Target, a formyl transferase N-terminal domain-containing protein: MVQQWEGDWILSFKSDFILAPDVITKARRGAINFHPAPVKYRGIGGYQYAIDNKDTNFGVTCHYIDSQIDHGNIIKVTEFGIISGETPESLMSRTAAYALSLFHEISARIRNAQEIPHVNIQWLGKLYTRTQLSTYLSCRKKRSTA

Starting antibody Fv (each chain numbered sequentially; H: marks heavy-chain and L: light-chain residues, while target residues have no prefix): VH: DVQLQESGPSLVKPSQTLSLTCSVTGDVEEVESLSWIRKFPGNRLEYMGFVNYEGETDYNPSLKSRISITRDTSKNQYYLDLNSVTTEDTATYYCANGSGEYWGQGTLVTVSA VL: DIVLTQSPATLSVTPGNSVSLSCRASQSVNYQLHWYQQKSHESPRLLIKYATQSVSGIPSRFSGSGSGTDFTLSINSVETEDFGMYFCQQRTLYDVTFGGGTKLEIK

Here is the predicted structure of the unmutated complex.
Amino acid sequence: MVQQWEGDWILSFKSDFILAPDVITKARRGAINFHPAPVKYRGIGGYQYAIDNKDTNFGVTCHYIDSQIDHGNIIKVTEFGIISGETPESLMSRTAAYALSLFHEISARIRNAQEIPHVNIQWLGKLYTRTQLSTYLSCRKKRSTA
Amino acid sequence: DVQLQESGPSLVKPSQTLSLTCSVTGDVEEVESLSWIRKFPGNRLEYMGFVNYEGETDYNPSLKSRISITRDTSKNQYYLDLNSVTTEDTATYYCANGSGEYWGQGTLVTVSA
Amino acid sequence: DIVLTQSPATLSVTPGNSVSLSCRASQSVNYQLHWYQQKSHESPRLLIKYATQSVSGIPSRFSGSGSGTDFTLSINSVETEDFGMYFCQQRTLYDVTFGGGTKLEIK
Repeated sequence: MVQQWEGDWILSFKSDFILAPDVITKARRGAINFHPAPVKYRGIGGYQYAIDNKDTNFGVTCHYIDSQIDHGNIIKVTEFGIISGETPESLMSRTAAYALSLFHEISARIRNAQEIPHVNIQWLGKLYTRTQLSTYLSCRKKRSTA
Repeated sequence: DVQLQESGPSLVKPSQTLSLTCSVTGDVEEVESLSWIRKFPGNRLEYMGFVNYEGETDYNPSLKSRISITRDTSKNQYYLDLNSVTTEDTATYYCANGSGEYWGQGTLVTVSA
Repeated sequence: DIVLTQSPATLSVTPGNSVSLSCRASQSVNYQLHWYQQKSHESPRLLIKYATQSVSGIPSRFSGSGSGTDFTLSINSVETEDFGMYFCQQRTLYDVTFGGGTKLEIK
């Protein structure tokens, strides 16, 4: 997880935490997170789920941070194709690169006092928790060793 | 779907602690955070605070010195404690999830001697 | 605190007519503005989230518009079940506040 101040803004690279109140009060204009998954995968584990579900695309979701929910209003989604033979580890690395690119785009708009994008896109699916991922990985491992 | 229900006393004396429980049933994993909101006579709504699924809290600054919001994940219950109440704390108390999609039915708490 | 000012305080309307309810924020809340309906003896009901987004199960006659500091809830062709209180709520990074409400009543 990476946090970076940009004037009165907080920019973050993590989708599975809610900012502490002290940090929140310092961000007078707002806080923005770059979630390393498309809207389909709220929470953690999206790389593994997307590979196992044989999804054709993955993405990065830029959204406002809401103190009460993990996934606030969506600013922009960057999508890209999942490649042949992709693993969760390679998908994570490629997703990080796209997240960095989107971060630079949004940061530049903020620095130049330009309009922050707005899209009419809503989050989908349920929140994928750490406990659910742990259980899922345990069950997945049993199937592969049988 | 998620169901929320407040429970607790309907009458509390001044200077005592108001304690309420919010019970969650149904798809309990859809509750990312649980907030307490109260409605005063005259239709004014006040956000009191929340607790999230990781146990982190945030409180309305006007209540910060006397409020506590906690949870028991094994029971799917959330608790509100408001210390040192006065008649000005008379209100209908609601629990709601963070997105505001699910609300309890509300419970009227009267603070009087 | 971000203050939300709702206007008008009371709005009388004949069923079938359309109305607009206003909510103004004392500073920008971007799109983080939500609308609730509350009828007598009922809990609040989320109508519109993030200023403009629909909520499952809410009739399409309800719509929201605006961003920043000026927001509008529109009800196209008011029905008798729509009478009651309407509240806006903002949830930004640093506080959560509600507007004072608009009472929608039969003319």

Structures and effects on binding alike came from computation, not experiment.

## Mutant 1

L:Y50K + L:S54R brought a large predicted loss of binding. In CDR-L2 of the parent (the best design so far), L:Tyr50 lay against Gly72 and Asn73, while L:Ser54 only grazed Gln122. The mutant could not be placed reliably on the target. Glycine leaves backbone exposed for a flat ring to cover, which lysine may have done poorly.

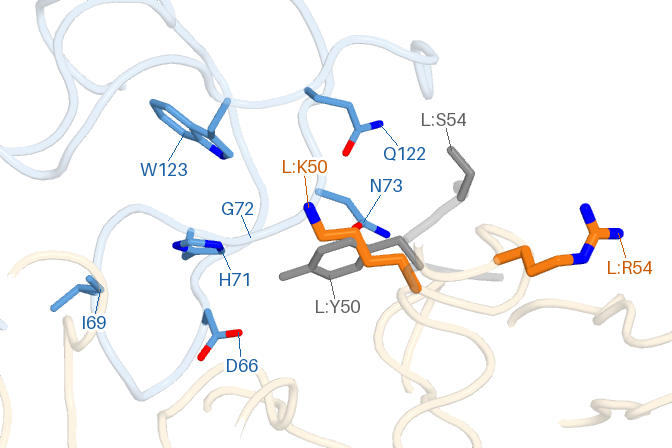
L:Y50K + L:S54R near Gly72, Asn73 and Gln122, with old side chains gray, new ones orange and target residues blue. These views use one predicted model apiece and draw its polar contacts as dashes; the text follows the consensus of the predictions, so the two can differ.

## Mutant 2

L:Y50L + L:S54Y seemed, in the model, highly unfavorable to binding, and again no dependable complex emerged. Leucine was hydrophobic but offered Gly72 and Asn73 no ring. Alternatively, the bulky new tyrosine may have fitted badly beside Gln122.

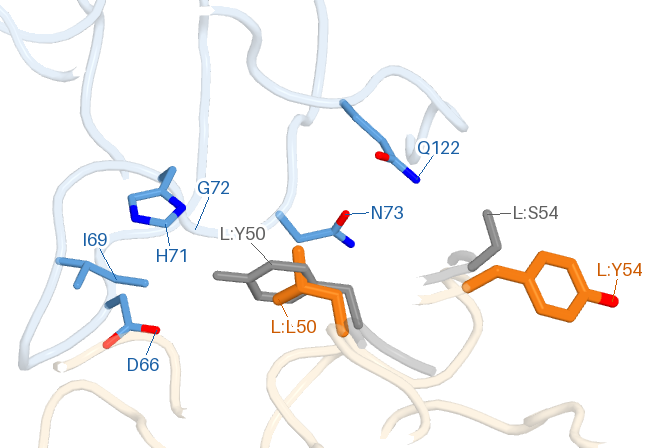
L:Y50L + L:S54Y near Gly72, Asn73 and Gln122.

## Mutant 3

For H:S35D + L:L93Q, computed binding was far weaker than the parent's. H:Ser35 in CDR-H1 had hydrogen-bonded to Gln68, and L:Leu93 in CDR-L3 had nestled against Ile24, Ala27 and Ala31. The new geometry was uncertain, but burying either a charge or an amide could have been costly.

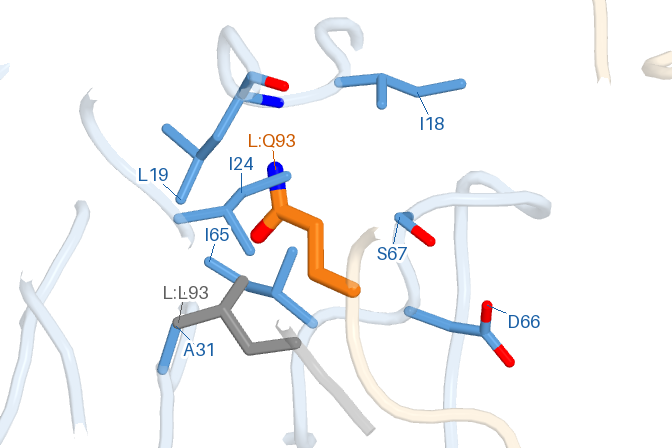
L:L93Q, overlaid on the parent's pose, near Ile24 and Ala31.

## Mutant 4

On this prediction, L:N30W + L:Q53L + L:R91F made binding much weaker. L:Asn30 in CDR-L1 had touched Tyr64, L:Gln53 in CDR-L2 had hydrogen-bonded to Asn73, and L:Arg91 in CDR-L3 had formed a salt bridge with Asp66. The hydrophobic replacements could supply neither bond, perhaps explaining why no convincing complex was found.

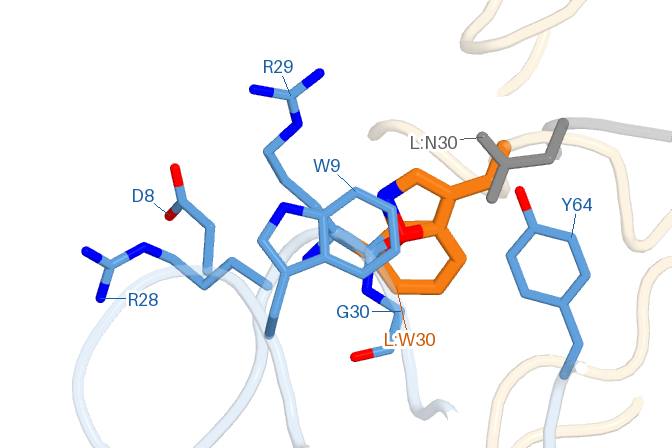
L:N30W near Arg29 and Tyr64.

## Mutant 5

As a variant of the parent, H:E32D + H:S33A was a far weaker predicted binder, with no clear binding mode. In CDR-H1, H:Glu32 had formed a salt bridge with Arg42, and H:Ser33 a hydrogen bond with the Gln68 backbone. Aspartate's shorter reach or alanine's lack of a hydroxyl may have been responsible.

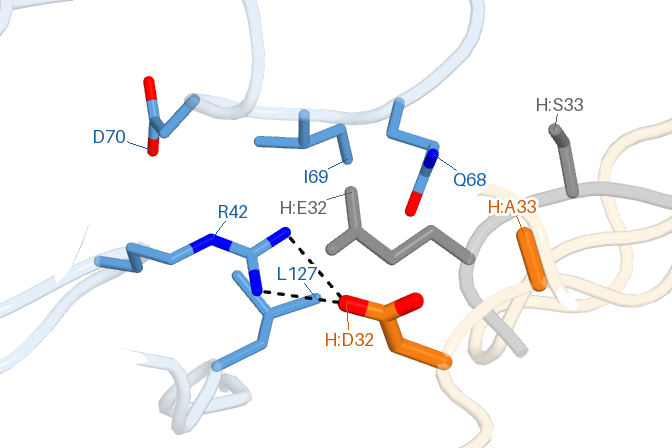
H:E32D + H:S33A near Arg42, Gln68 and Asp70.

## Mutant 6

The modelled affinity of H:E32Q + L:L93S was about the same as that of the parent, which was retained. H:Gln32 kept Leu127 contact but lost the bonds to Arg42 and the Asp70 backbone. L:Ser93 touched Ile24 and Ile65, and neighboring L:Tyr94 gained contact with Ala27. Removing a negative charge near Asp70 may have offset the losses.

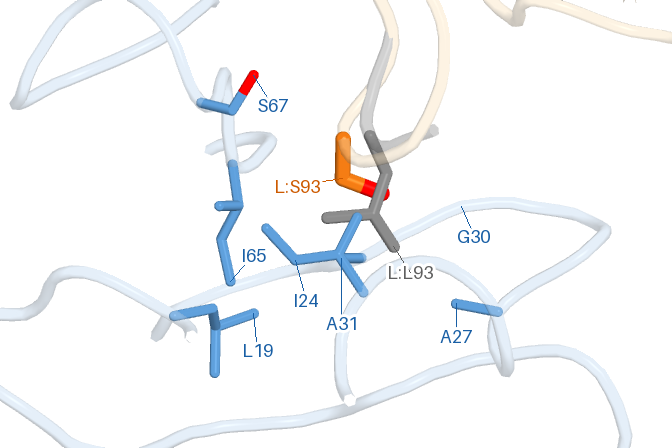
L:L93S near Ile24, Ala27 and Ile65.

## Mutant 7

H:S33T + L:D95S brought a predicted gain and became the parent. Like serine, H:Thr33 rested on Gln68 and hydrogen-bonded to its backbone, while neither L:Asp95 nor L:Ser95 in CDR-L3 contacted the target steadily. These contacts did not explain the gain, although threonine's branching may have steadied its loop.

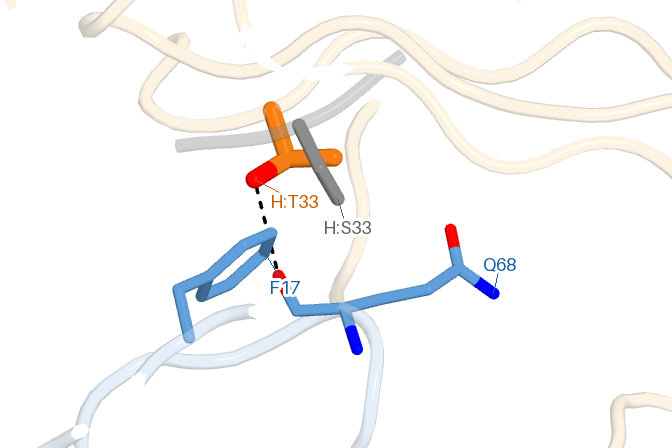
H:S33T near Phe17 and Gln68.

## Mutant 8

Placed in the new parent, L:Q53R + L:Y94R appeared unfavorable to computed binding. L:Gln53, which by now only leaned on Gln122, gave way to an arginine hydrogen-bonding to Asn73, Asn120 and the Val119 backbone. L:Arg94 still touched Ala27 and Arg28, but lost tyrosine's bonds to their backbones and its Ile24 contact. The new bonds apparently did not repay the losses.

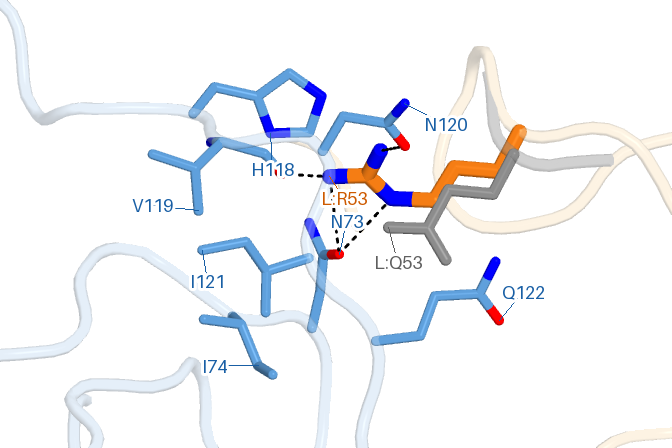
L:Q53R near Asn73, Val119 and Asn120.

## Mutant 9

For H:T33S + H:E56K + L:Q53R, predicted binding was far weaker than the parent's. H:Ser33 kept its hydrogen bond but no longer packed against Gln68. In CDR-H2, H:Glu56 had brushed Phe17 and Ile18, whereas lysine found no lasting contact. L:Arg53 exchanged Gln122 for bonds to Asn73 and the Val119 backbone. Lost packing plausibly contributed.

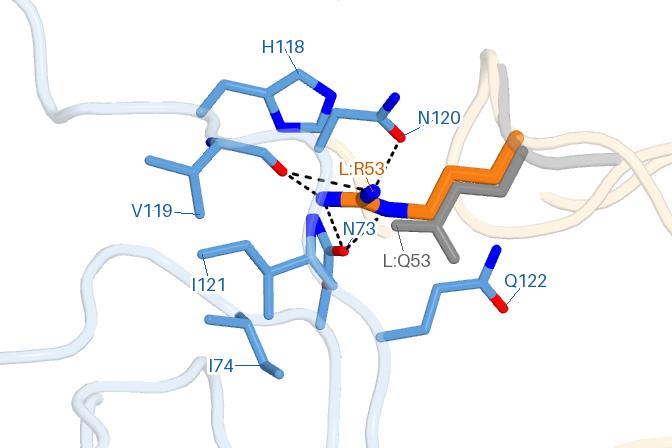
L:Q53R near Asn73, Val119 and Gln122.

## Mutant 10

On this prediction, L:Q53R + L:L93F + L:V96T made binding weaker. L:Arg53 again left Gln122, bonding to Asn73 and the Val119 and Ile121 backbones. L:Phe93 reached Ile65 but lost the Leu19 contact that leucine made in this parent. In CDR-L3, L:Thr96 replaced valine's packing against Gln68 with hydrogen bonds to Ser67 and Gln68, which may not have repaid the cost of shedding water.

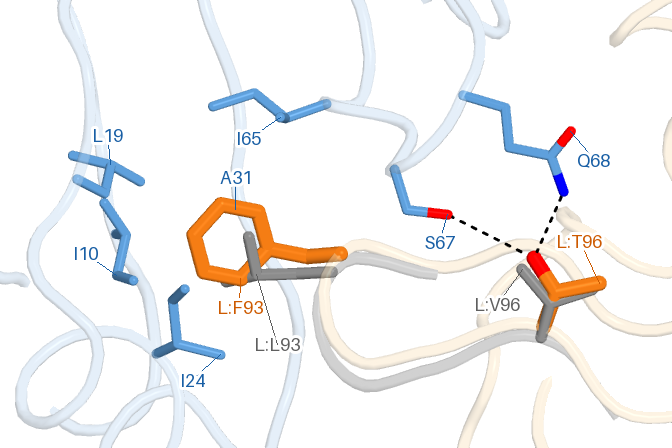
L:L93F + L:V96T near Ile24, Ile65, Ser67 and Gln68.

## Mutant 11

H:Y53I + L:Y31W was a weaker predicted binder than the parent. H:Tyr53 in CDR-H2 had hydrogen-bonded to Asp70 and covered Leu127 and Thr129; isoleucine lost the bond and scarcely reached that pair. In CDR-L1, L:Trp31 preserved tyrosine's contact with His118, making the heavy-chain edit the likelier cause.

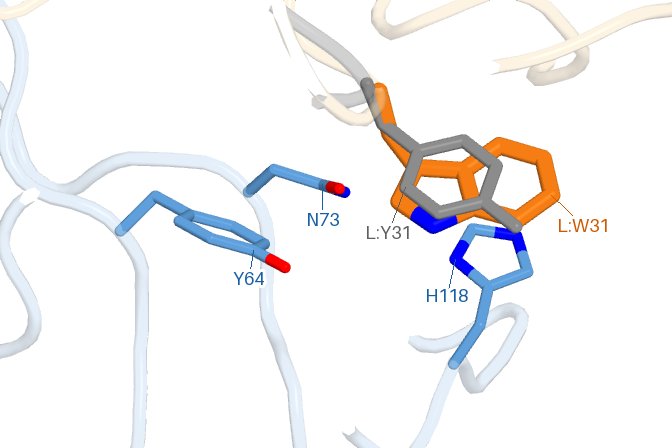
L:Y31W near Tyr64, Asn73 and His118.

## Mutant 12

The computed affinity of H:E56K + L:Q53R + L:Y94K was lower than the parent's. H:Lys56 remained peripheral, and L:Arg53 bonded as in mutant 10 while retaining Gln122. L:Lys94 kept only Ile24, so losing tyrosine's hold on Ala27 and Arg28 may have mattered.

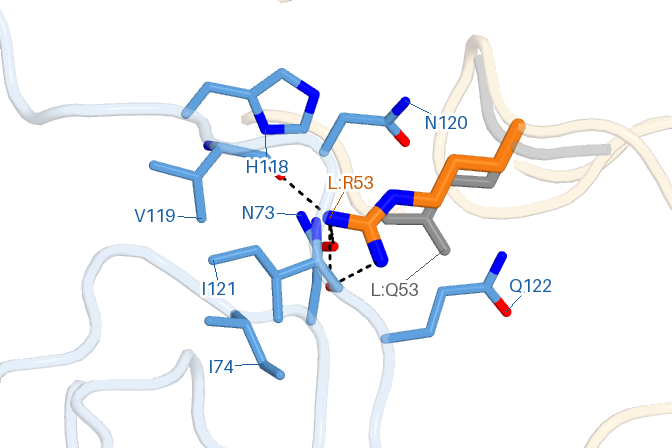
L:Q53R near Asn73, Ile121 and Gln122.

## Mutant 13

H:Y53T + L:R91I brought a large predicted loss and no trustworthy structure. The edits removed the tyrosine bonded to Asp70 and the arginine paired with Asp66. Both replacements were short and uncharged, probably leaving these target carboxylates without their partners.

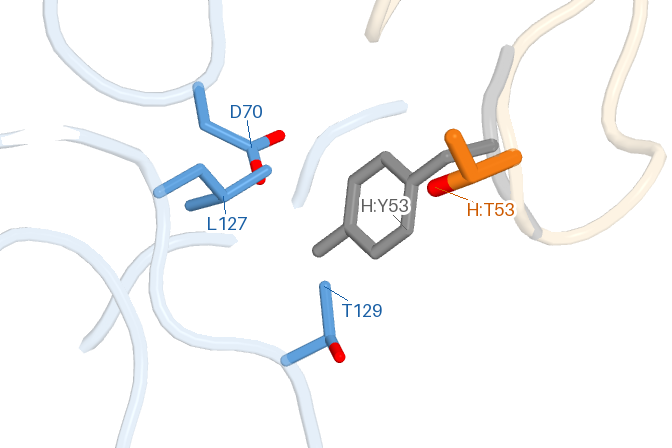
H:Y53T, overlaid on the parent's pose, near Asp70, Leu127 and Thr129.

## Mutant 14

H:N52F + L:S54A + L:Y94E seemed strongly unfavorable to modelled binding, and the new contacts could not be established. H:Asn52 in CDR-H2 and L:Ser54 had made little or no contact, whereas L:Tyr94 had spanned Ile24, Ala27 and Arg28. Glutamate may have suited that partly nonpolar patch poorly, or phenylalanine may have crowded its own site.

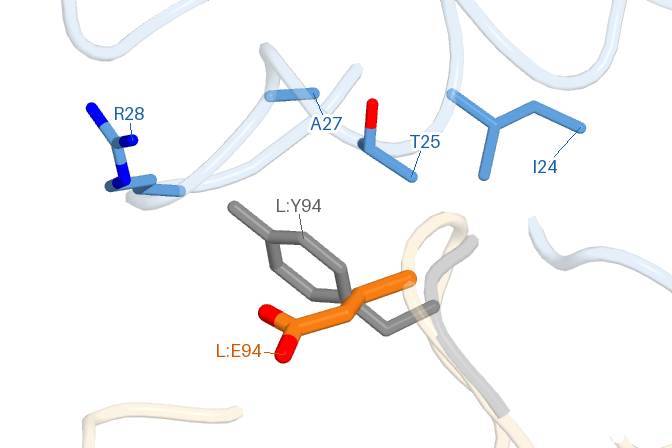
L:Y94E near Ile24, Ala27 and Arg28.

## Mutant 15

For L:T52D + L:L93F + L:Y94R, predicted binding was stronger, and this mutant became the parent. In CDR-L2, L:Asp52 hydrogen-bonded to His118, which threonine had only skimmed, and adjacent L:Gln53 gained bonds to Gln122 and the Val119 backbone, plus contact with Asn120. L:Phe93 kept Leu19, Ile24 and Ala31, added Ala27, Gly30 and Ile65, and bonded backbone to backbone with Ile65. L:Arg94 gave up Ala27 and Arg28 but held Ile24, bonding to its backbone.

Fuller occupation of the hydrophobic patch plausibly helped, though no edit was isolated. Both CDR-L3 edits had earlier appeared in weaker mutants alongside L:Q53R, showing why a combination's outcome cannot be assigned to each member.

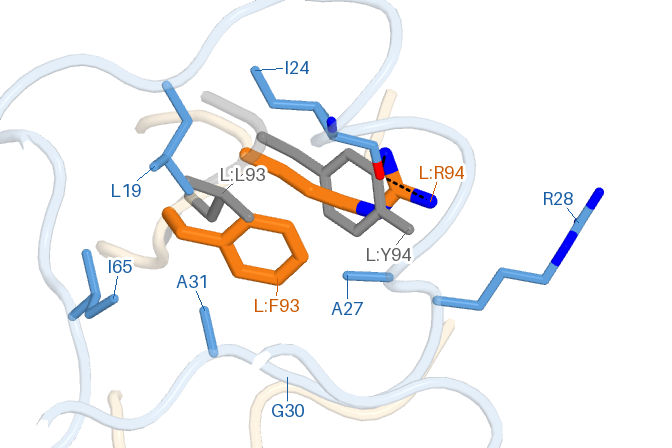
L:L93F + L:Y94R near Leu19, Ile24, Ala27 and Ile65.

## Mutant 16

On this prediction, H:D58E + L:K49R + L:D52M made binding weaker. H:Glu58 in CDR-H2 stayed at the margin, near Ile18. Framework L:Arg49 lost lysine's hydrogen bond to Gln122, and L:Met52 touched His118 without bonding. These losses probably combined with lost packing elsewhere, against Phe17 and Asn120.

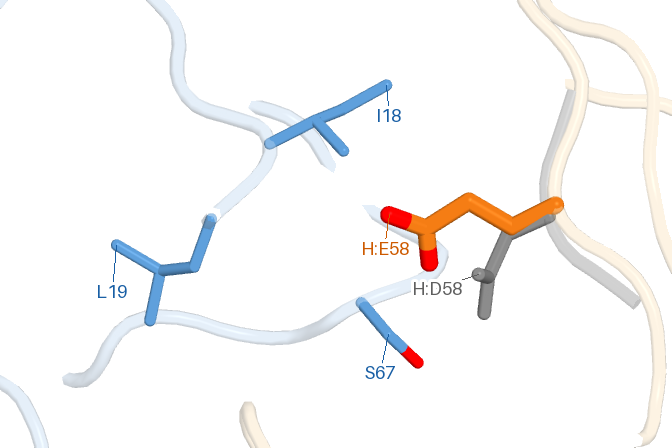
H:D58E near Ile18 and Ser67.

## Mutant 17

H:Y53L + L:Y50E was a weaker predicted binder than the parent. H:Leu53 retained Thr129 but lost Asp70 and Leu127. L:Glu50 still touched Asn73 but put negative charge near Asp66, presumably causing repulsion. Elsewhere, contacts with Ile10 and Ile18 appeared, while some with Phe17, Gln68 and Val119 disappeared.

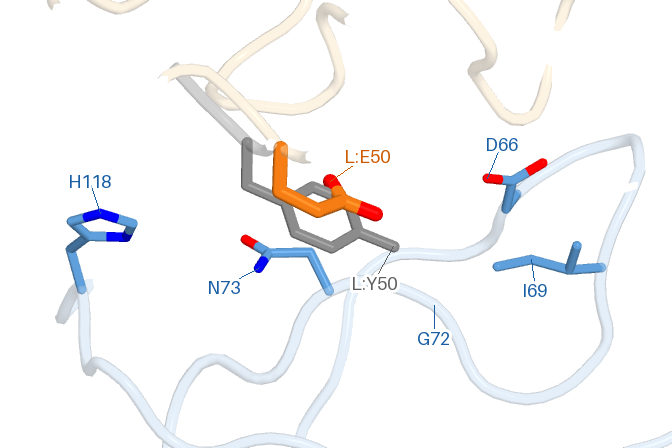
L:Y50E near Asp66, Gly72 and Asn73.

## The resulting design

Mutant 15 was best overall, carrying H:S33T + L:T52D + L:L93F + L:Y94R + L:D95S. It was predicted to bind far better than the start, with moderate confidence in its modelled interface.

Final sequence: VH: DVQLQESGPSLVKPSQTLSLTCSVTGDVEEVETLSWIRKFPGNRLEYMGFVNYEGETDYNPSLKSRISITRDTSKNQYYLDLNSVTTEDTATYYCANGSGEYWGQGTLVTVSA VL: DIVLTQSPATLSVTPGNSVSLSCRASQSVNYQLHWYQQKSHESPRLLIKYADQSVSGIPSRFSGSGSGTDFTLSINSVETEDFGMYFCQQRTFRSVTFGGGTKLEIK

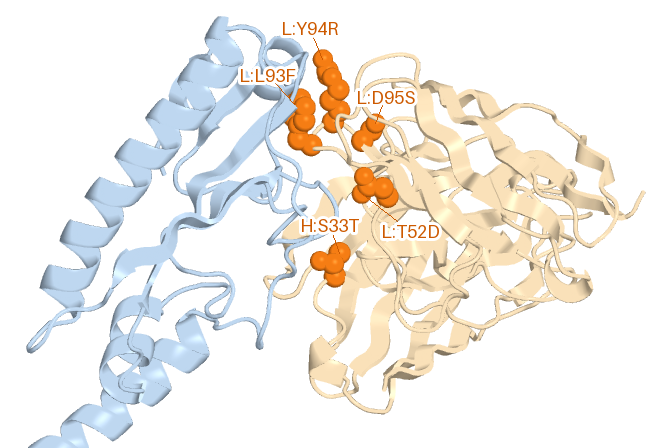
The whole final complex, with the target pale blue, the binder pale orange and side chains differing from the start as orange spheres.

The predictions favored a polar grip on the target loop from Asp66 to Asp70: positive L:Arg91 at Asp66, small hydroxyl-bearing H:Thr33 and H:Ser35 at Gln68, and aromatic H:Tyr53 bonding to Asp70. H:Phe50 and L:Val96 added nonpolar packing around Gln68. H:Glu32 paired with Arg42, although that bridge was dispensable in one combination.

Beside this loop, the favored design placed bulky L:Phe93 on the hydrophobic patch around Ile24, with L:Arg94 alongside, and the L:Tyr50 ring on Asn73. L:Lys49, L:Asp52 and L:Gln53 supplied hydrogen bonds along the stretch from His118 to Gln122.

The predictions disfavored combinations that replaced L:Tyr50, H:Tyr53 or L:Arg91, put acidic side chains near Asp66 or Gln68, or introduced L:Arg53, despite its added hydrogen bonds. Because edits always came in groups, each of these preferences remained an inference.